The target is a DUF982 domain-containing protein from the Rhizobium/Agrobacterium group. The site is a helical surface with both hydrophobic and charged side chains, and the binder is a 116-residue nanobody.

Target sequence: MGRKLTRVYTVLVEGMSSGLAGHDLYRFVTQSCDVFSHKRLCRAAILAMSDPRTTDREALEGVYMIATDQRLRSAH

Starting nanobody: QVQLQESGGGLVQAGGSLRLSCVASGRSISDMANVWFRQAPGKERKFVAAILLENKVYAESVKGRFTISRDNAKNTVHLQMNSLKPEDTAVYYCHSDDPYSDAEYWGKGTQVTVSS

In silico complex, binder last:
């Protein structure tokens, strides 16, 4: 896992551990991580969903879908 | 450049099974994030399943019923759908996301209709 992806993953897990989900978790990552990109957020969400220690996979699905929608809009 | 073509959709009764295939042409998709989405009429596109390297993940609504897999020799991703329910009715799209560039690819979709 690259350094920037690891940073996004760490922030994503921190927000989820704080009980954030959906748009709140998305906003937390975008505001807390200056190296994020929507691609990195999507990849981080997939990796976090695959981790057997993850307890709230539905929160991650929500963030994944928000990030995917933003990528489609940004691809202009 | 990658082109994706889904197949295997159709009409099936509840409790039945379908196997979707997404065949890629151009270059190998084995190092990409390979994802199935679905979109029911009048609804937003939703995540179904993903494979990234050796990691497989599923939406909670399909866990235990659907299995994603990749056949690298055929450059193909599969979605085995068992115990189908009417709420699984949707157009199913495959998506591949290049890890090394901004390139991403979408298929045109295949219809799955589950009757009660």
């Amino acid at each position: 896992m690259g350094r920037k992806l690891t940073r996004v993953y760490t922030v994503l897990v921190e927000g989820m551990s704080s009980g954030l989900a959906g748009h709140d978790l998305y906003r937390f990552v975008t505001q807390s991580c200056d190296v994020f990109s929507h691609k990195r957020l999507c990849r981080a969400a997939i990796l976090a969903m695959s981790d057997p220690r993850t307890t709230d996979r539905e929160a991650l699905e929500g963030v994944y879908m928000i990030a995917t929608d933003q990528r489609l809009r940004s691809a202009h | 450049q990658v082109q994706l073509q889904e197949s295997g959709g159709g009409l099936v009764q509840a409790g039945g099974s379908l196997r979707l295939s997404c065949v890629a042409s151009g270059r190998s998709i084995s190092d990409m994030a390979n994802v199935w989405f679905r979109q029911a009429p009048g609804k937003e596109r939703k995540f179904v399943a993903a494979i990234l390297l050796e990691n497989k993940v599923y939406a909670e609504s399909v866990k235990g019923r659907f299995t994603i897999s990749r056949d690298n020799a055929k450059n193909t991703v599969h979605l085995q759908m068992n115990s189908l329910k009417p709420e699984d009715t949707a157009v199913y799209y495959c998506h591949s996301d290049d890890p090394y560039s901004d390139a991403e690819y979408w298929g045109k979709g295949t219809q799955v209709t589950v009757s009660s």

All structures and binding outcomes here are computer predictions, not measurements. Numbering is sequential along each chain and follows no antibody scheme. Each candidate is made from, and compared with, the best design so far, which I call the baseline.

### Candidate 1: P99L and E104F

In the binder's CDR3, Pro99 has a backbone hydrogen bond to target Lys39, and Glu104 forms a salt bridge with target Arg71. With both mutations, the binder may well bind more avidly, according to the prediction, so this becomes the baseline.

Leu99 makes its backbone bond to target Arg43, while Phe104 lies against target Arg71 and Leu72. Covering nonpolar surface could repay the lost salt bridge, but neither mutation can be credited alone.

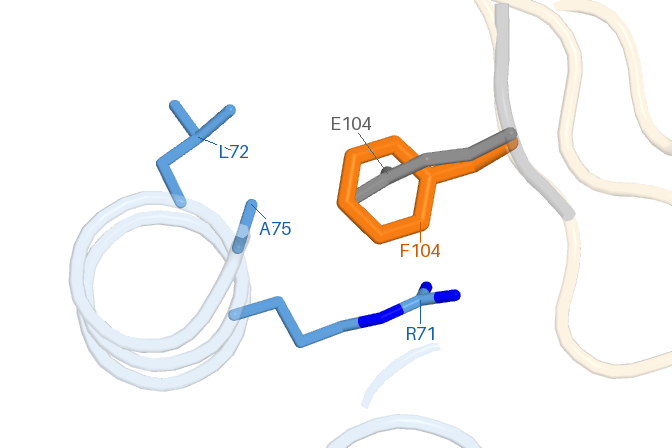
E104F beside target Arg71, Leu72 and Ala75, with the old side chain gray, the new one orange and target residues blue. The close-ups each come from a single predicted structure, whose polar contacts are dashed; a bond that most other predictions lack is treated as absent in the text.

### Candidate 2: L99V

Binder Leu99 reaches target Arg43 through a backbone hydrogen bond. The predicted effect of valine on affinity is detrimental, so leucine stays.

Val99 touches Arg43, but the backbone bonds to it from binder positions 99 and 98 disappear. Valine branches right beside the backbone, which may disfavor the loop shape those bonds need.

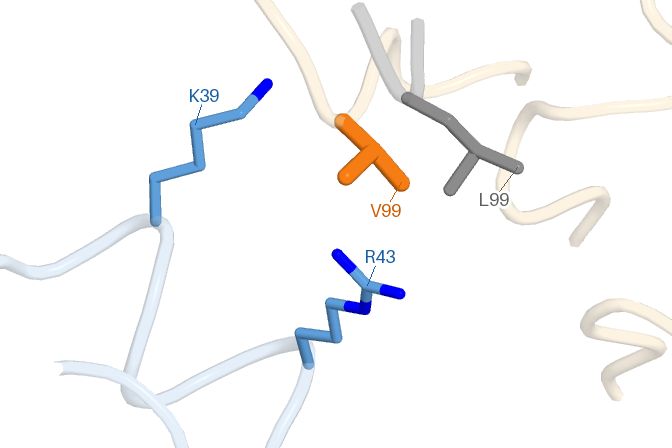
L99V with target Lys39 and Arg43.

### Candidate 3: F104L

Binder Phe104 rests on target Arg71 and Leu72. After F104L, the modelled complex stays about as strong as before, and the baseline keeps phenylalanine.

Leu104 covers the same residues, which suggests that a sizeable hydrophobic side chain is enough here and the aromatic ring is optional.

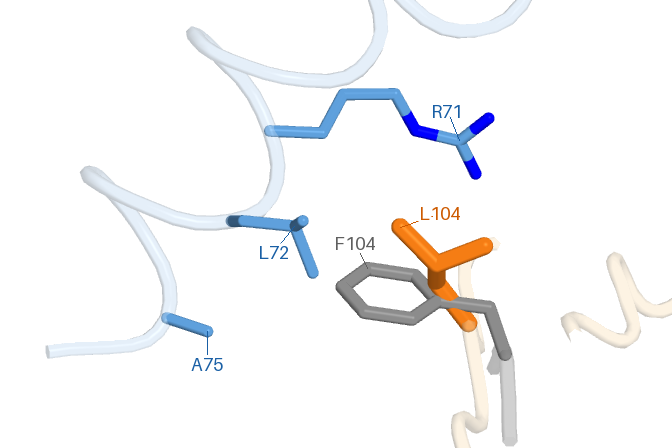
F104L with target Arg71, Leu72 and Ala75.

### Candidate 4: A59Y

Ala59, in CDR2, only grazes target Glu61. Following A59Y, the binder is expected to bind less tightly, and the mutation is dropped.

Tyr59 makes fuller contact with Glu61, but neighboring binder Glu60 loses its backbone hydrogen bond to that residue. Making room for the ring probably costs more than the contact returns.

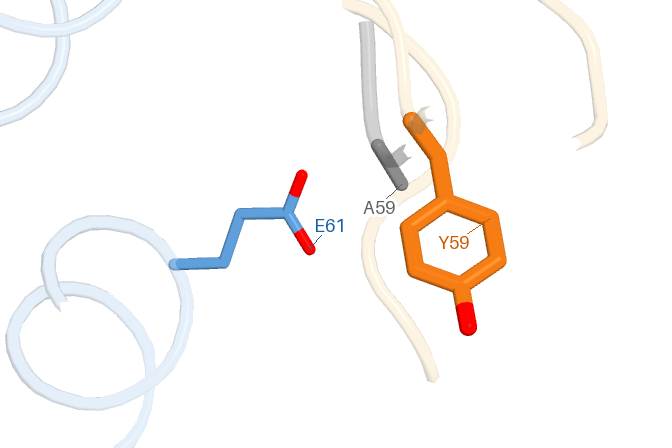
A59Y with target Glu61.

### Candidate 5: L52I

Leu52, in CDR2, sits on a hydrophobic patch formed by target Ile46 and Leu47. With L52I, the binder may well bind less avidly, the model suggests, so leucine stays.

Ile52 keeps Ile46 but loses Leu47. Since the two side chains are isomers, shape is the likely issue: leucine branches farther out and seems to span the patch better.

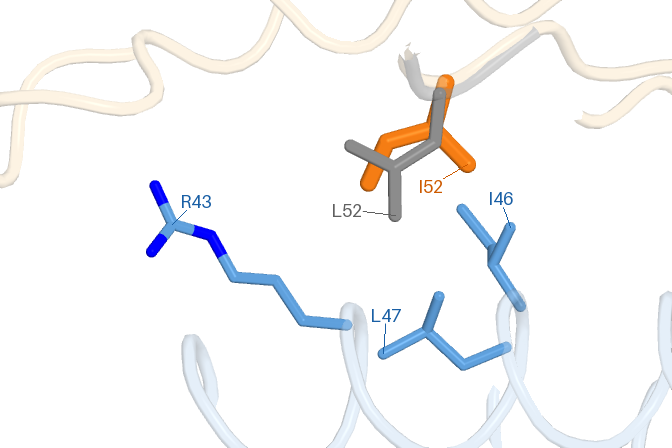
L52I with target Arg43, Ile46 and Leu47.

### Candidate 6: S101G

Ser101, in CDR3, has a backbone hydrogen bond to target Lys39. The computed effect of glycine on affinity is detrimental, and serine is retained.

Gly101 keeps that bond and adds one to target Arg43. However, binder Asp98 and Glu60 lose backbone bonds to target Lys39 and Glu61, respectively, and binder Ala50 leaves target Ile46. A more flexible loop may gain locally while unsettling the wider fit.

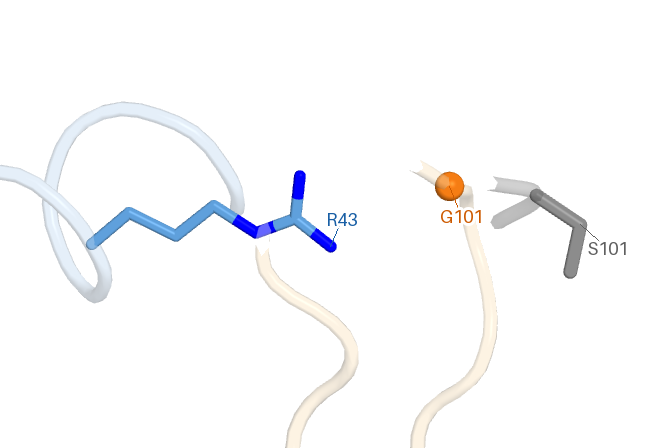
S101G with target Arg43.

### Candidate 7: K56L

Lys56, in CDR2, has no consistent contact with the target. Owing to K56L, the complex is predicted to strengthen, and the mutation joins the baseline.

Leu56 has no consistent contact either, although adjacent binder Val57 now touches target Ile46. An indirect effect on the loop is possible, but the contacts don't really explain the gain.

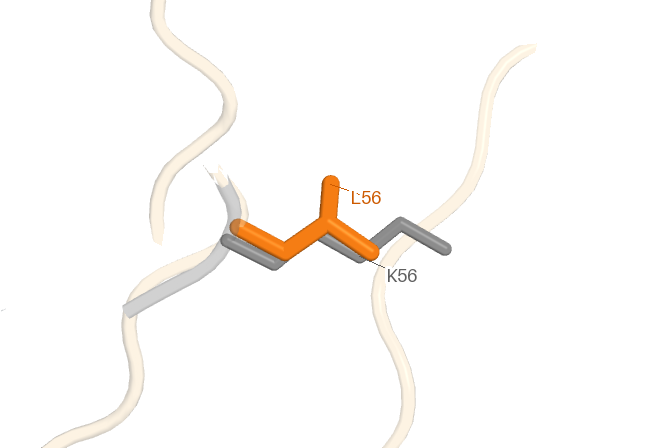
K56L, with no target residue near enough to be drawn.

### Candidate 8: L52F

Binder Leu52 spans target Ile46 and Leu47. Following L52F, the binder is predicted to bind much less tightly, so the baseline stands.

Phe52 touches both and also reaches target Arg43, so the contacts alone don't account for the drop. Perhaps the large, rigid ring fits the available space poorly.

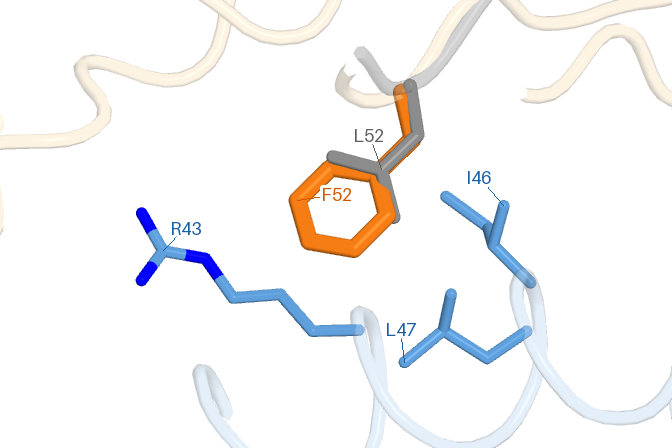
L52F with target Arg43, Ile46 and Leu47.

### Candidate 9: L52H

Histidine now replaces the binder leucine lying on target Ile46 and Leu47. With L52H, the binder is expected to bind far less avidly, and leucine is kept.

His52 only brushes target Leu47 and Ser50. The binder shifts on the target, and its framework Phe47 comes off target Tyr64. A polar ring is probably a poor partner for this aliphatic patch.

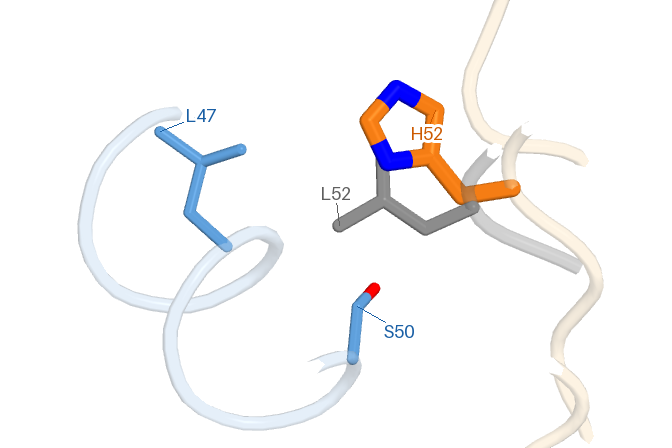
L52H with target Leu47 and Ser50, the old binder overlaid on the new pose.

### Candidate 10: L52K and D98P

Binder Leu52 covers target Ile46 and Leu47, while Asp98 in CDR3 has a backbone hydrogen bond to target Lys39. The pair's predicted effect on affinity is strongly detrimental, and neither is kept.

Lys52 hardly reaches Ile46, and Pro98 has no lasting target contact. Charge on a hydrophobic patch could be responsible, as could proline's restricted backbone and missing amide hydrogen. This candidate cannot separate the two.

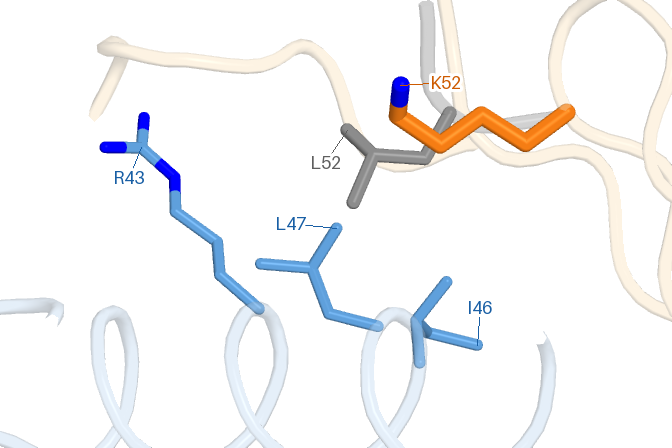
L52K with target Arg43, Ile46 and Leu47.

### Candidate 11: D97S and Y100M

In CDR3, Asp97 forms salt bridges with target Lys39 and Arg71, and Tyr100 skims target Arg43. Owing to these mutations, the modelled complex weakens greatly, so both are dropped.

Ser97 hydrogen-bonds to Arg71, and Met100 just reaches Lys39. Binder Asp102 picks up a salt bridge to Lys39, which does not rescue the design. I suspect the lost charge at position 97, though Y100M may contribute.

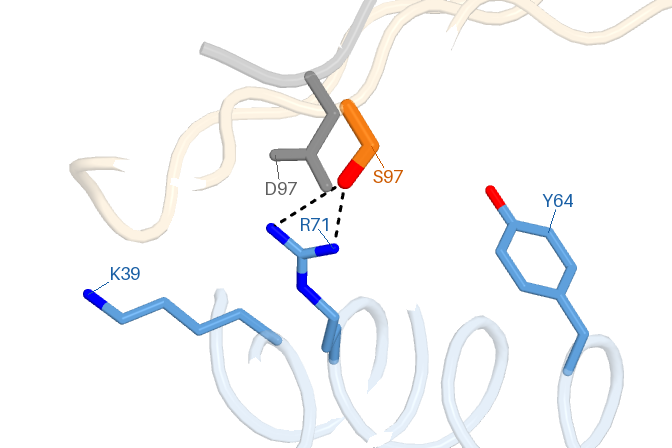
D97S with target Lys39, Tyr64 and Arg71.

### Candidate 12: A59E and D102I

Binder Ala59 lightly touches target Glu61, and Asp102 in CDR3 does the same with target Lys39 and Arg71. Following both mutations, predicted binding is far less tight, and the baseline is unchanged.

Glu59 holds no steady contact, Ile102 merely grazes Arg71, and the binder changes position. Repulsion between Glu59 and target Glu61 is plausible, but so is a cost for removing an acid near the target's basic residues.

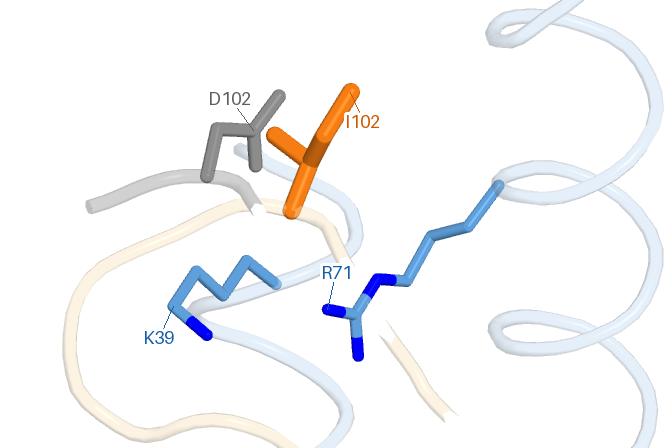
D102I with target Lys39 and Arg71.

### Candidate 13: D97A

This time binder Asp97, the salt-bridge partner of target Lys39 and Arg71, changes alone. With D97A, the model has the binder binding far less avidly, so aspartate stays.

Ala97 makes no stable target contact, and binder Phe47 and Val57 lose hydrophobic contacts elsewhere. The carboxylate appears to anchor CDR3 against the target's positive charges, which also fits the result with serine.

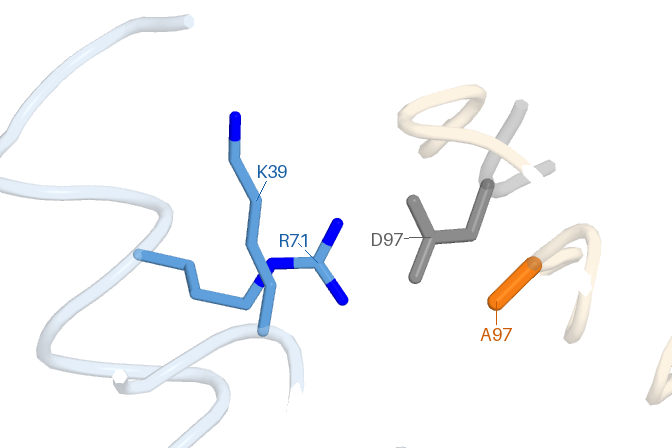
D97A with target Lys39 and Arg71.

### Candidate 14: V57A

Val57, in CDR2, lies against target Ile46, Met49 and Ser50. The predicted effect of alanine on affinity is strongly beneficial, making this the new baseline.

Ala57 keeps Met49 and Ser50 but gives up Ile46, while binder Asn55 moves from target Ser50 to Leu47. A smaller side chain may let CDR2 settle more comfortably on the helix, even though it touches less itself.

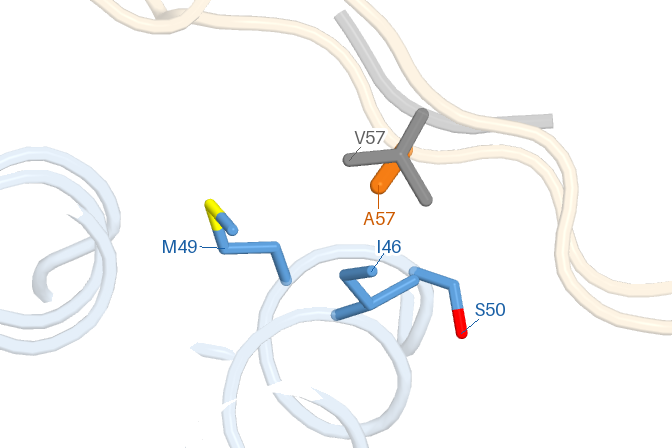
V57A with target Ile46, Met49 and Ser50.

### Candidate 15: A50M

Ala50, in CDR2, contacts target Ile46. Owing to A50M, the complex is predicted to weaken sharply, and alanine is retained.

Met50 extends to target Met49 and Ser50 as well, but the binder moves. Its Val35 and Phe37 leave target Tyr64 and Thr68, respectively, and its Arg45 loses a salt bridge with target Asp69. The longer side chain probably acts as a wedge.

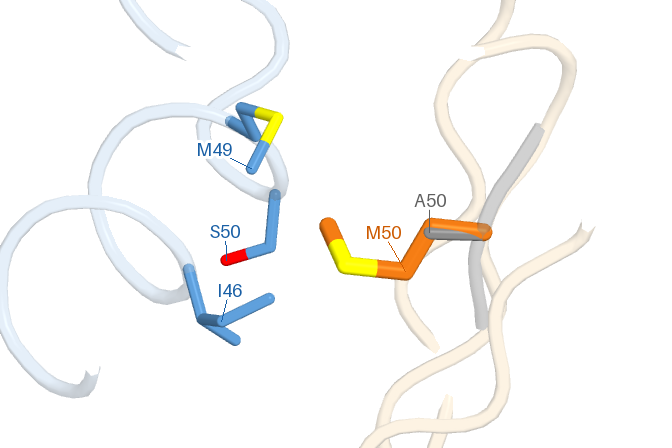
A50M with target Ile46, Met49 and Ser50, the old binder overlaid on the new pose.

### Candidate 16: L99Y

Binder Leu99 has its backbone hydrogen bond to target Arg43. Following L99Y, the binder is expected to bind about as tightly as the baseline, which keeps leucine.

Tyr99 preserves that bond. Taken with valine, this suggests that backbone geometry matters more here than side-chain size.

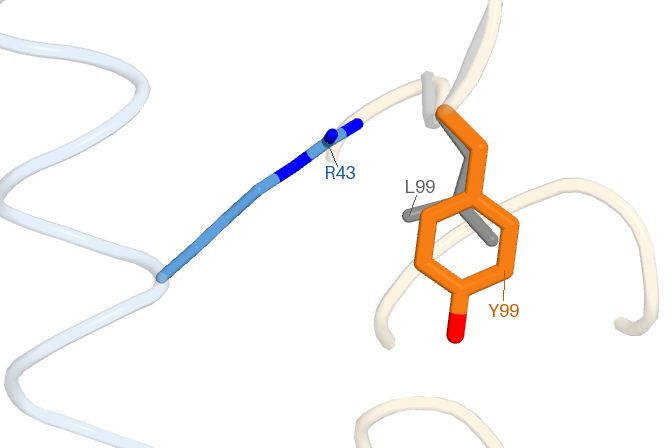
L99Y with target Arg43.

### Candidate 17: D102P

Binder Asp102 makes only glancing contact with target Lys39 and Arg71. With D102P, the binder may well bind much as before, going by the prediction, and the mutation is not carried forward.

Pro102 makes the same light contacts, so the charge here seems dispensable. That hints at A59E as the problem in candidate 12, although isoleucine need not behave like proline.

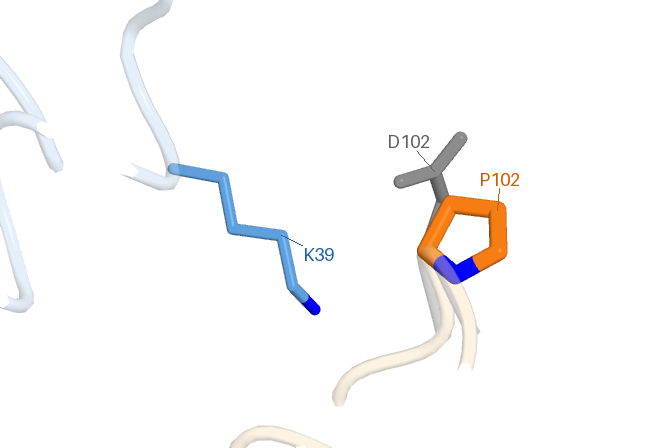
D102P with target Lys39.

### Candidate 18: V35Y

Val35, in CDR1, rests against target Tyr64. The computed effect of tyrosine on affinity is strongly detrimental, so valine stays.

Tyr35 keeps Tyr64 and adds target Ile46, but binder Arg45 loses its hold on target Met65 and Asp69, and binder Ala57 leaves target Ser50. Extra bulk probably pries neighboring contacts apart.

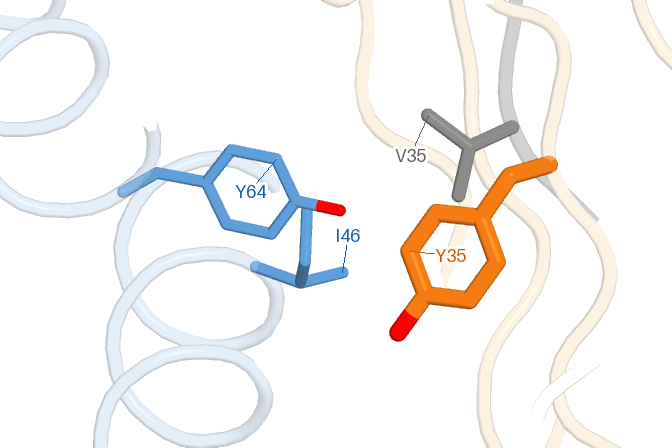
V35Y with target Ile46 and Tyr64.

### The design and what the target wants

The best design is candidate 14, which carries K56L, V57A, P99L and E104F. It is predicted to bind far better than the starting nanobody, and its interface is modelled with confidence.

Final sequence: QVQLQESGGGLVQAGGSLRLSCVASGRSISDMANVWFRQAPGKERKFVAAILLENLAYAESVKGRFTISRDNAKNTVHLQMNSLKPEDTAVYYCHSDDLYSDAFYWGKGTQVTVSS

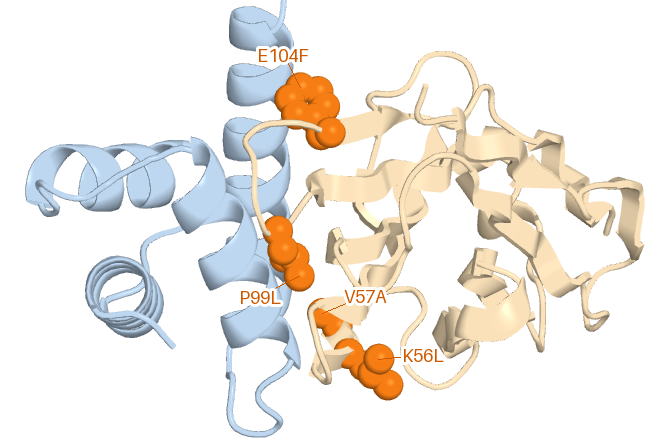
The whole final complex, with the target pale blue, the binder pale orange and side chains that differ from the start as orange spheres.

The predictions favor a close-fitting hydrophobic face over target Ile46, Leu47, Met49 and Tyr64. On the binder, that means small side chains at positions 35, 50 and 57, and leucine at 52, where every replacement tried fares worse. Leu56 is also favored, for unclear reasons. Framework Phe37, Arg45, Phe47 and Trp106 add contacts along the target from Tyr64 to Leu72, though none is tested by mutation.

In CDR3, the predictions favor aspartate at 97 to pair with target Arg71, a backbone able to hydrogen-bond to target Lys39 and Arg43, and phenylalanine or leucine at 104 over target Arg71 and Leu72. Binder position 99 accepts leucine or tyrosine, and 102 tolerates proline.

They disfavor bulk at binder positions 35, 50 and 59, loss of the charge at 97, valine at 99 and glycine at 101. On this surface, a larger side chain that touches more of the target often lowers predicted affinity, so check what it displaces elsewhere.